# Binder substitutions against an Actinomycetes N-acetyltransferase

The target is an N-acetyltransferase from Actinomycetes; the sequence used may be only one domain of it.

Target sequence: MEQGEPVELDVRDDPSRFRYEGCVGPDLAGFIQYAGMQGARVFIHTEVDPAFEGKGVGGRLVQGSLDDLRARGLGVVPRCPFVKSWIERHPEYADLVREG

Starting binder sequence: LRYEFELDEDNIVTIRVFEDGASRPAFEMGIEMPPDDPRLRERALAMIERARAGGDFDDDFFREFERFLRRNGTSESVLRHFRRLR

This is the structural model for those sequences.
Amino acid sequence: MEQGEPVELDVRDDPSRFRYEGCVGPDLAGFIQYAGMQGARVFIHTEVDPAFEGKGVGGRLVQGSLDDLRARGLGVVPRCPFVKSWIERHPEYADLVREG
Amino acid sequence: LRYEFELDEDNIVTIRVFEDGASRPAFEMGIEMPPDDPRLRERALAMIERARAGGDFDDDFFREFERFLRRNGTSESVLRHFRRLR
């Protein structure tokens, strides 16, 4: 089931932990750790819980996080290789990229 | 640059970097300490408080704190960013 269909992933900012979190119900499925700077977030590190591998969590986490940044008028500095590669494959998000 | 280190009740070490008397940080990051090892929390707090009492967070503090983070599981991507704060 989970292999053939996307899980419902809630992507939310947790500023007290400096990360975007992706949750499936009560379970933390993954996160993107960030640092703050004026007008942008530096995406440093991405993890997906092994229990949720193969379910598209990483990509949906990146997309949801970037959608949230755009809605808030913030850019991204993608120092995490996973996020950098994801943006390269989704150039509609390239306008968010900042130097930093 | 002026640096502030803080350890909160959720075991997050927050580092803030300030320019030229600014009231808002130019950069900030948080690093989570392992929640199930109170000795690591105590050591981190002691290092931070000792540096604060000495008046600043200097290069020696940053090197010692980086070593502490590395020994205790902080990823290289996070350590690389931590090093860039100086």

The structures are computed models, and every effect on binding reported here comes from a computed interface score, not from an experiment.

## 1. Ala26→Leu + Phe27→Met + Met29→Asp + Ile31→Arg

This mutant, with four substitutions in the binder's third strand, was predicted to bind far more weakly than the starting design, which stayed the running best. Before the change, Phe27 sat against the target's Met37 and Met29 against its Ala35, while Ala26 and Ile31 made only light contact. The model could not place the mutant reliably, so its new contacts can't be read. One plausible reason is that Asp29 put a negative charge where a greasy side chain had faced Ala35, but the four substitutions can't be separated.

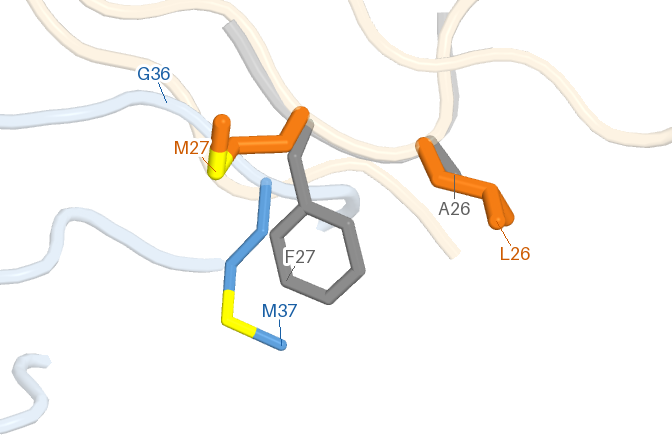
Ala26→Leu and Phe27→Met near the target's Gly36 and Met37, with the mutant laid onto the earlier design's pose; old side chains are gray, new ones orange and target residues blue. These views use one predicted model apiece and draw its polar contacts as dashes; a bond that most other predictions lack is treated as absent in the text.

## 2. Phe27→Met + Met29→Ile + Ile31→Phe + Ser77→Leu

Predicted binding was greatly reduced by this set, and the running best was kept. Yet the strand contacts looked healthy: Met27 still covered the target's Met37 and added Val42, Ile29 kept Ala35 and added Ile44, and Phe31 touched Gln33 as lightly as Ile31 had. On the third helix, Ser77 had hydrogen-bonded to the target's His45, and Leu77 merely rested against it. A leucine side chain can't hydrogen-bond, which may have contributed, but the contacts don't account for so large a drop, and no single substitution can be blamed.

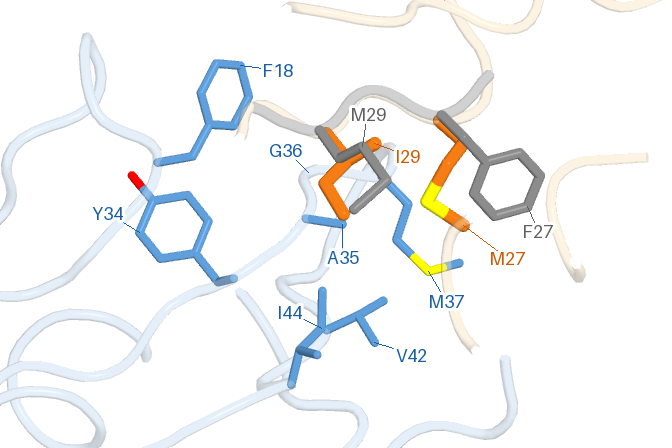
Phe27→Met and Met29→Ile beside the target's Phe18, Tyr34, Ala35, Gly36, Met37, Val42 and Ile44.

## 3. Asp10→Pro + Arg84→Leu

Predicted binding was essentially unchanged by this pair, so neither substitution was carried forward. Asp10, in a binder loop, had no steady partner on the target, and Pro10 only grazed Arg17. Arg84, on the third helix, had been close to the target's Arg79, two positive charges side by side. Leu84 removed that likely repulsion but made only slight contact with Arg79, so little may have been gained in exchange.

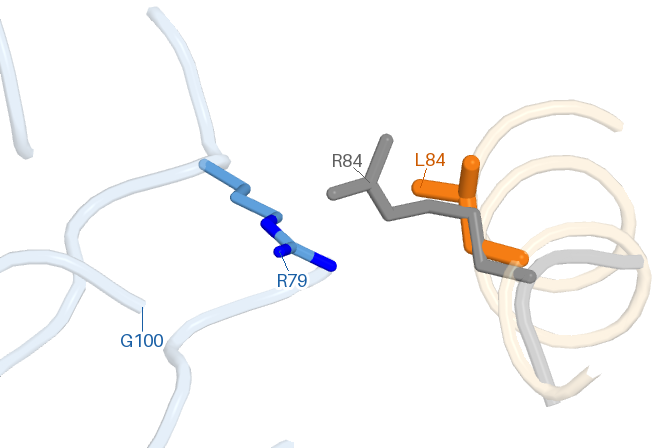
Arg84→Leu near the target's Arg79 and Gly100.

## 4. Phe27→Leu

On its own, this substitution left predicted binding about where it was, and the running best stood. Phe27 had lain against the target's Met37; Leu27 kept that contact and reached Ala35 as well. Nearby, the binder's Glu28 lost its side-chain contact with Gly36. Both residues at position 27 are hydrophobic, which probably explains why the swap was tolerated: this patch of the target didn't seem to need an aromatic ring there.

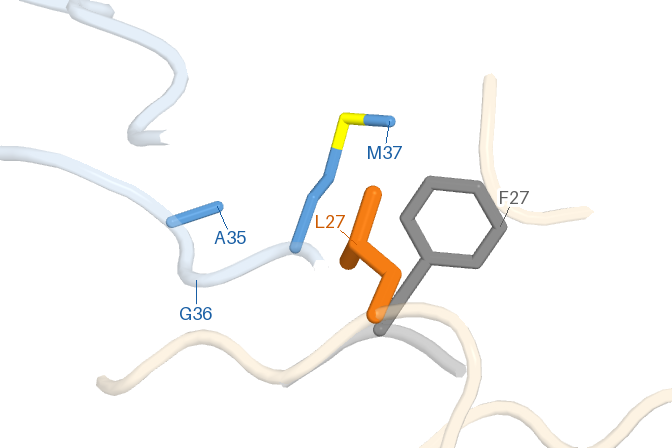
Phe27→Leu beside the target's Ala35, Gly36 and Met37.

## 5. Val78→Pro

This mutant ranked lower than the running best, which was retained. Val78, on the third helix, had only brushed the target's Gln33, Ile44 and His45, and Pro78 still brushed the first two. The larger changes were elsewhere: Met29 came away from Ala35, the hydrogen bond from Gly30's backbone to Gln33 was lost, and so was the one between Ser77 and His45. Leu85 gained contacts with Val42 and Arg79. Proline fits poorly within a helix, so the likely harm was a shift in the helix rather than the loss of valine's own contacts.

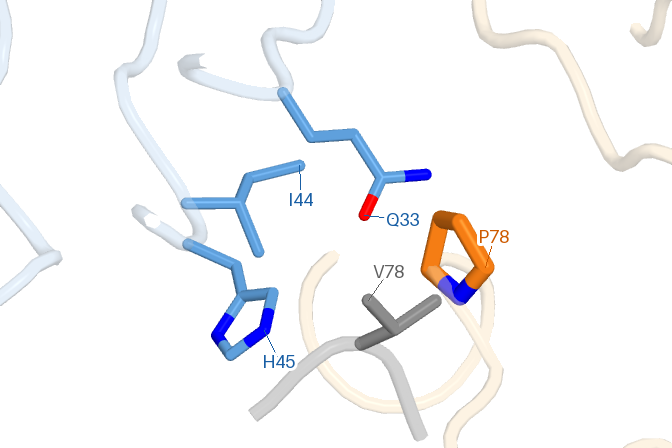
Val78→Pro near the target's Gln33, Ile44 and His45.

## 6. Ser75→Met + Arg84→Leu

The pair was expected to reduce affinity by a wide margin, and the running best didn't change. Ser75, in a loop, had lightly touched the target's His45; neither Met75 nor Leu84 had a steady contact. The hydrogen bond between Ser77 and His45 disappeared, as did His81's contact with Ala35. Since Arg84→Leu had been harmless alongside Asp10→Pro, suspicion falls on Ser75→Met or on the combination. A bulkier, greasy side chain in that loop may have disturbed the helix's placement.

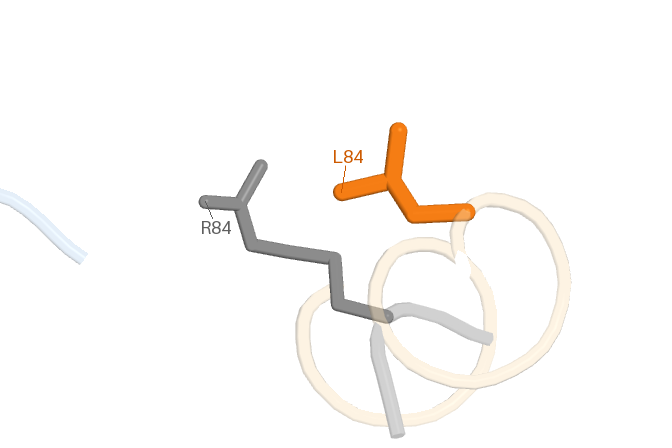
Arg84→Leu with the old binder laid onto the new pose; no target residue is close enough to be drawn.

## 7. Asp10→Arg

Predicted binding was again practically unchanged, and Asp10 stayed in the running best. It had no steady target contact, and Arg10 managed only a light touch on Ser16. Elsewhere, the binder's Ile12 gained contact with the target's Arg17, and Val78 with His45. The target's own Arg17 is close by, so a second positive charge was perhaps not well placed to add much.

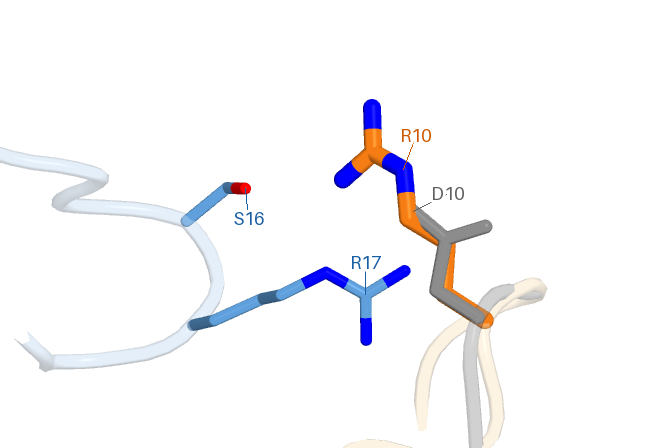
Asp10→Arg near the target's Ser16 and Arg17.

## 8. Glu32→Asp

This conservative-looking substitution was predicted to weaken binding, and it was not kept. Glu32, at the binder's third strand, had formed a salt bridge with the target's Arg17. Asp32 formed it too, and Val78 even gained contact with His45. The listed contacts therefore don't explain the drop. Aspartate carries the same charge on a shorter side chain, so a less comfortable reach to Arg17 is possible, but that is only a guess.

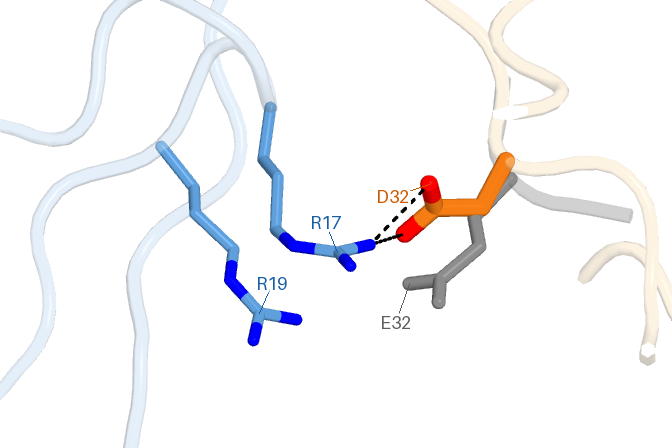
Glu32→Asp near the target's Arg17 and Arg19.

## 9. Gly30→Asp

The mutant ranked far below the running best, which remained in place. Gly30, in the third strand, had used its backbone to hydrogen-bond with the target's Gln33. With Asp30, the model gave no trustworthy placement, so the fate of that bond is unknown. Glycine has no side chain, and the likeliest problem is that aspartate brought both bulk and charge into a spot that had held neither.

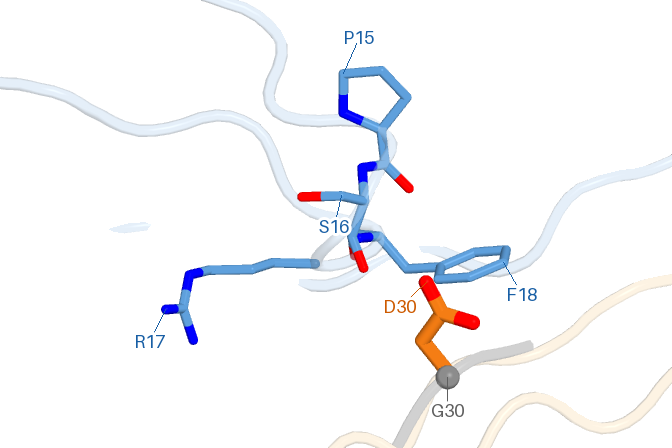
Gly30→Asp with the mutant laid onto the earlier design's pose; the target's Pro15, Ser16, Arg17 and Phe18 are drawn.

## 10. Asp10→Asn + Glu28→Phe

Predicted binding was improved, and this mutant became the running best, carrying both substitutions forward. Glu28, in the third strand, had already touched the target's Phe18 and Gly36 and paired with Gly36 through its backbone. Phe28 kept all of this. An aromatic side chain is a more natural neighbor for Phe18 than a charged one, which may be the source of the gain. Asn10, like Asp10, had no steady contact, though its share can't be ruled out. Around them, the binder's Ile12 picked up Phe18 while Thr14 let go of it.

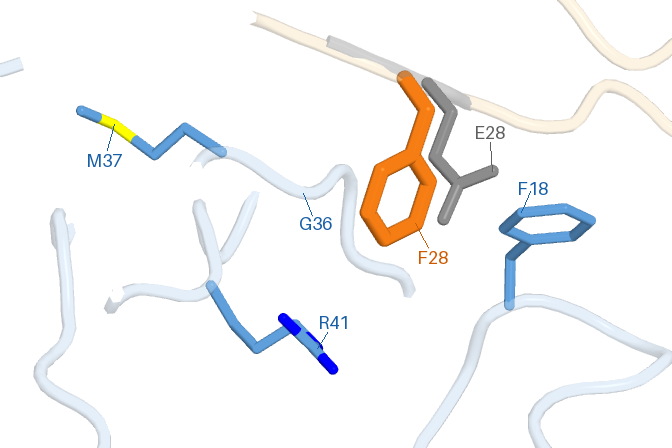
Glu28→Phe beside the target's Phe18, Gly36, Met37 and Arg41.

## 11. Asp8→Asn + Phe18→Tyr + Phe27→Ala + Glu42→Arg

This mutant was predicted to bind more tightly, and all four substitutions entered the running best. Asp8, on the first strand, had made no steady contact; Asn8 hydrogen-bonded to the backbone of the target's Ser16, and the existing Asn10 gained a hydrogen bond with Ser16 too. Ala27 only lightly touched Gly36 and Met37, a smaller contact than Phe27's, but neighboring Ala26 now paired by backbone with Gln38. Thr14 regained the target's Phe18, and Ser77 lost His45. The binder's own Tyr18 and Arg42 had no steady target contact, before or after. The new polar contacts around Ser16 may have helped, but the credit can't be divided.

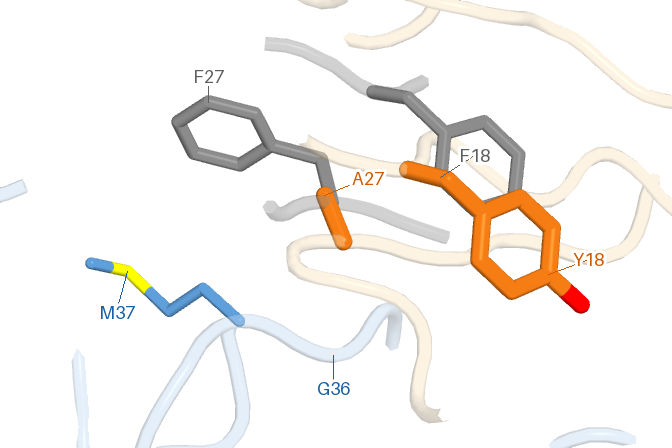
Phe27→Ala and the binder's Phe18→Tyr, with the target's Gly36 and Met37 drawn.

## 12. Ala27→Leu

Putting a larger hydrophobic residue back at position 27 made no real difference to predicted binding, so Ala27 stayed. Leu27 settled against the target's Met37, where Ala27 had made only light contact, and Asn10 gained a hydrogen bond with Arg17. The extra contacts brought no predicted benefit, and they don't show why. Position 27 seemed tolerant of size here, just as it had been when Phe27 became leucine.

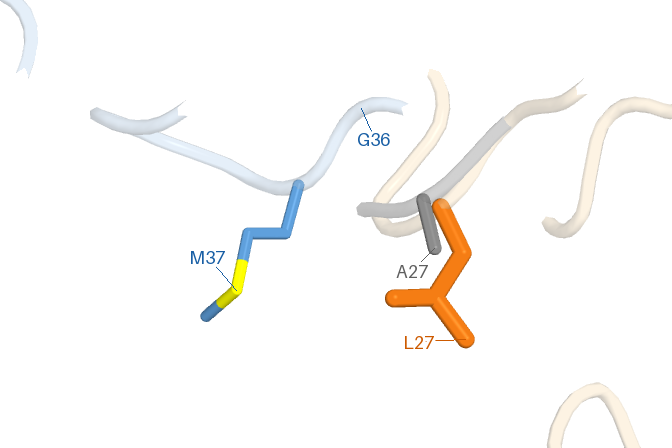
Ala27→Leu near the target's Gly36 and Met37.

## 13. Ala27→Pro

At the same position, proline was expected to reduce affinity severely, and the running best was unaffected. Pro27's own light contacts with the target's Gly36 and Met37 matched those of Ala27. What vanished was the backbone pairing between the binder's Ala26 and the target's Gln38. Proline lacks the backbone hydrogen that strands use for pairing and is a poor fit within them, so the damage probably came through the backbone.

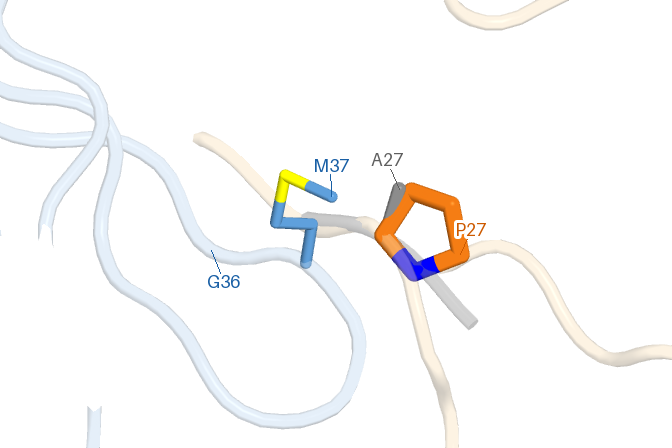
Ala27→Pro near the target's Gly36 and Met37.

## 14. Ala27→Leu + Phe28→Leu

Together these substitutions ranked far lower, and neither was adopted. Phe28 had by now been touching the target's Phe18, Tyr34, Gly36 and Arg41; Leu28 kept only Phe18, plus the backbone pairing with Gly36. Leu27 lay against Ala35. Asn10 lost Ser16, Ile12 lost Arg17 and Ala26 lost its pairing with Gln38, while Glu32 regained a salt bridge with Arg17 and Ser77 a hydrogen bond with His45. Because Ala27→Leu alone had been neutral, the drop points to Phe28→Leu or to the two combined. Leucine is smaller and has no aromatic ring, which would fit the narrower contact.

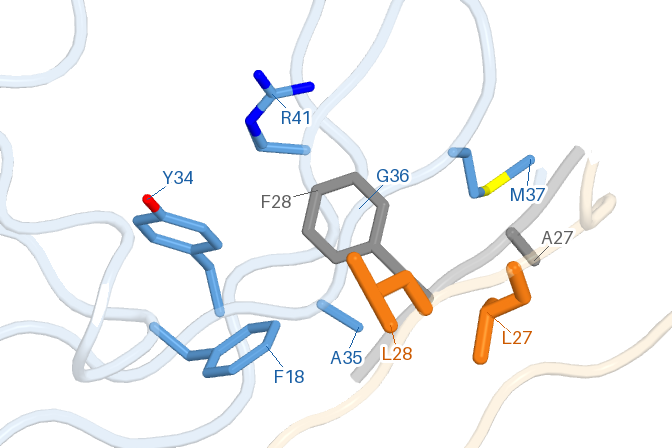
Phe28→Leu and Ala27→Leu beside the target's Phe18, Tyr34, Ala35, Gly36, Met37 and Arg41.

## 15. His81→Arg

This single substitution was predicted to tighten binding, and Arg81 joined the running best. His81, on the third helix, had rested on the target's Ala35, Val42 and Ile44 and hydrogen-bonded to Arg79. Arg81 kept the three hydrophobic neighbors and gave up the Arg79 bond, leaving two positive charges close together, but its side chain hydrogen-bonded to the backbone of Gly100. Arginine's greater length probably made that reach possible, and the gain seems to have outweighed the crowding of charge. Asn10 also gained Arg17, while Gly30's backbone bond to Gln33 and Arg84's contact with Arg79 were lost.

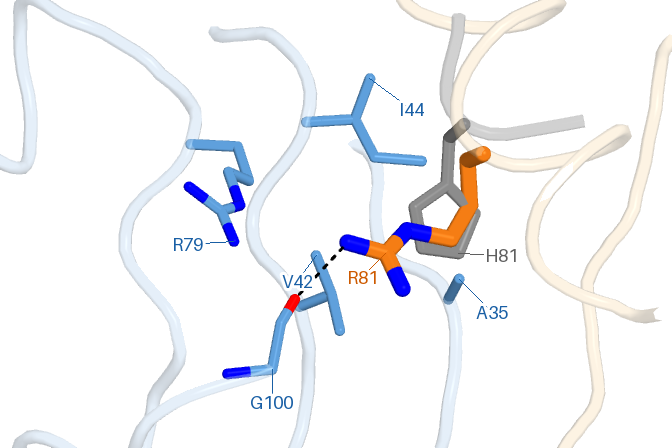
His81→Arg near the target's Ala35, Val42, Ile44, Arg79 and Gly100.

## 16. Glu9→Ala + Asn10→Ser + Phe28→Trp + Val78→Trp

Predicted binding was sharply reduced, and the running best held. Trp28 kept the target's Phe18 and Gly36 and added Met37 and Gln38, but lost Tyr34 and Arg41. Ser10 kept a hydrogen bond with Ser16 but not Asn10's contacts with Arg17. Ala9 gave up a light touch on Ser16, and Trp78 lay against Gln33. Pro25's backbone gained a bond to Gln38, yet Arg81 lost both Ala35 and the Gly100 backbone. Two bulky tryptophans may have pushed the binder out of register, though the set can't be untangled.

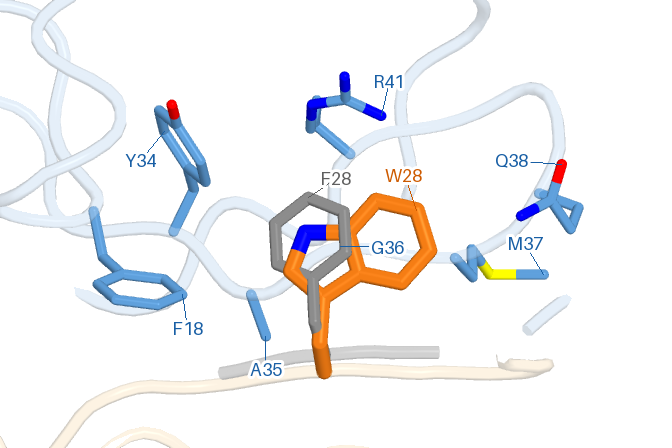
Phe28→Trp beside the target's Phe18, Tyr34, Ala35, Gly36, Met37, Gln38 and Arg41.

## 17. Phe28→Gln + Phe62→Ala

This mutant was also predicted to bind far more weakly, so Phe28 and Phe62 both stayed. Phe28 had spanned the target's Phe18, Tyr34, Gly36 and Arg41, while Phe62, on the second helix, had no steady target contact. The model gave no dependable pose for the mutant. Glutamine is polar and lacks an aromatic ring, so it would probably replace Phe28 poorly, but the loss of Phe62 could be just as responsible.

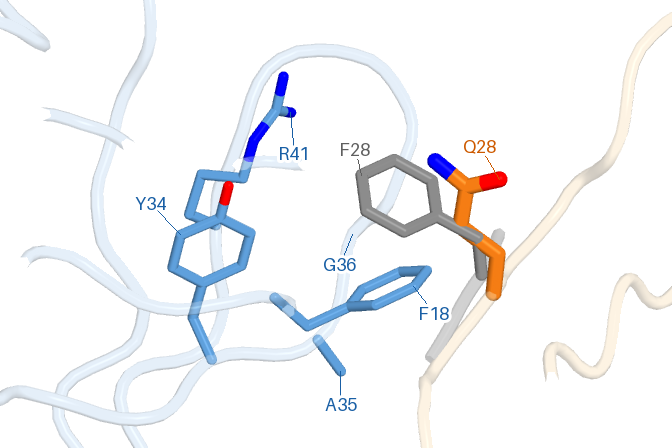
Phe28→Gln near the target's Phe18, Tyr34, Ala35, Gly36 and Arg41.

## The overall best and what this target wants

The overall best was the mutant that added His81→Arg, and it ranked far above the starting design. It also carries Asp8→Asn, Asp10→Asn, Phe18→Tyr, Phe27→Ala, Glu28→Phe and Glu42→Arg.

Final binder sequence: LRYEFELNENNIVTIRVYEDGASRPAAFMGIEMPPDDPRLRRRALAMIERARAGGDFDDDFFREFERFLRRNGTSESVLRRFRRLR

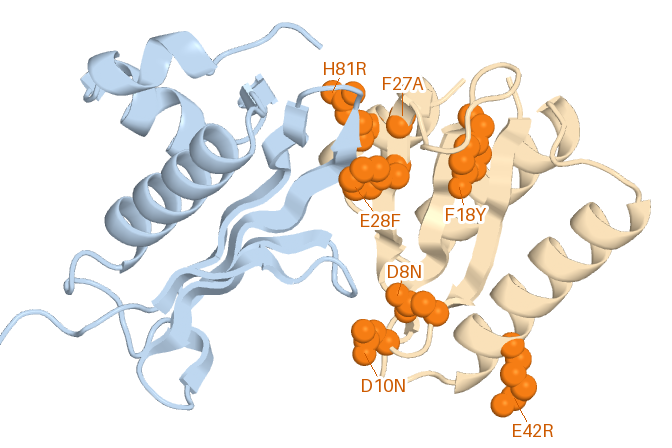
The whole final complex, with the target pale blue, the binder pale orange and the side chains that differ from the start shown as orange spheres.

The predictions favor a binder whose third strand pairs with the target around Gly36 and Gln38, with a phenylalanine at position 28 covering Phe18, Tyr34, Gly36 and Arg41. Leucine, tryptophan and glutamine there all appeared in mutants that fell far, though never alone. Position 27 tolerated phenylalanine, leucine and alanine, but not proline. Gly30 is best left without a side chain, as aspartate there was heavily penalized. Met29 covers Ala35, and its replacements were seen only in losing groups.

On the third helix, position 81 favors a long side chain that can lie along Ala35, Val42 and Ile44 and still hydrogen-bond to the Gly100 backbone; arginine did this better than histidine. Proline at position 78 is best avoided. Removing Arg84's positive charge near Arg79 brought no predicted gain.

Near Ser16 and Arg17, small, neutral, polar residues at positions 8 and 10 look suitable, but both asparagines arrived with other substitutions, and position 10 tolerated arginine on its own. Glutamate was preferred to aspartate at position 32, although its salt bridge with Arg17 is not among the final design's contacts. Ile12 and Thr14 complete this edge against Arg17 and Phe18, and neither was ever varied, so their importance remains untested.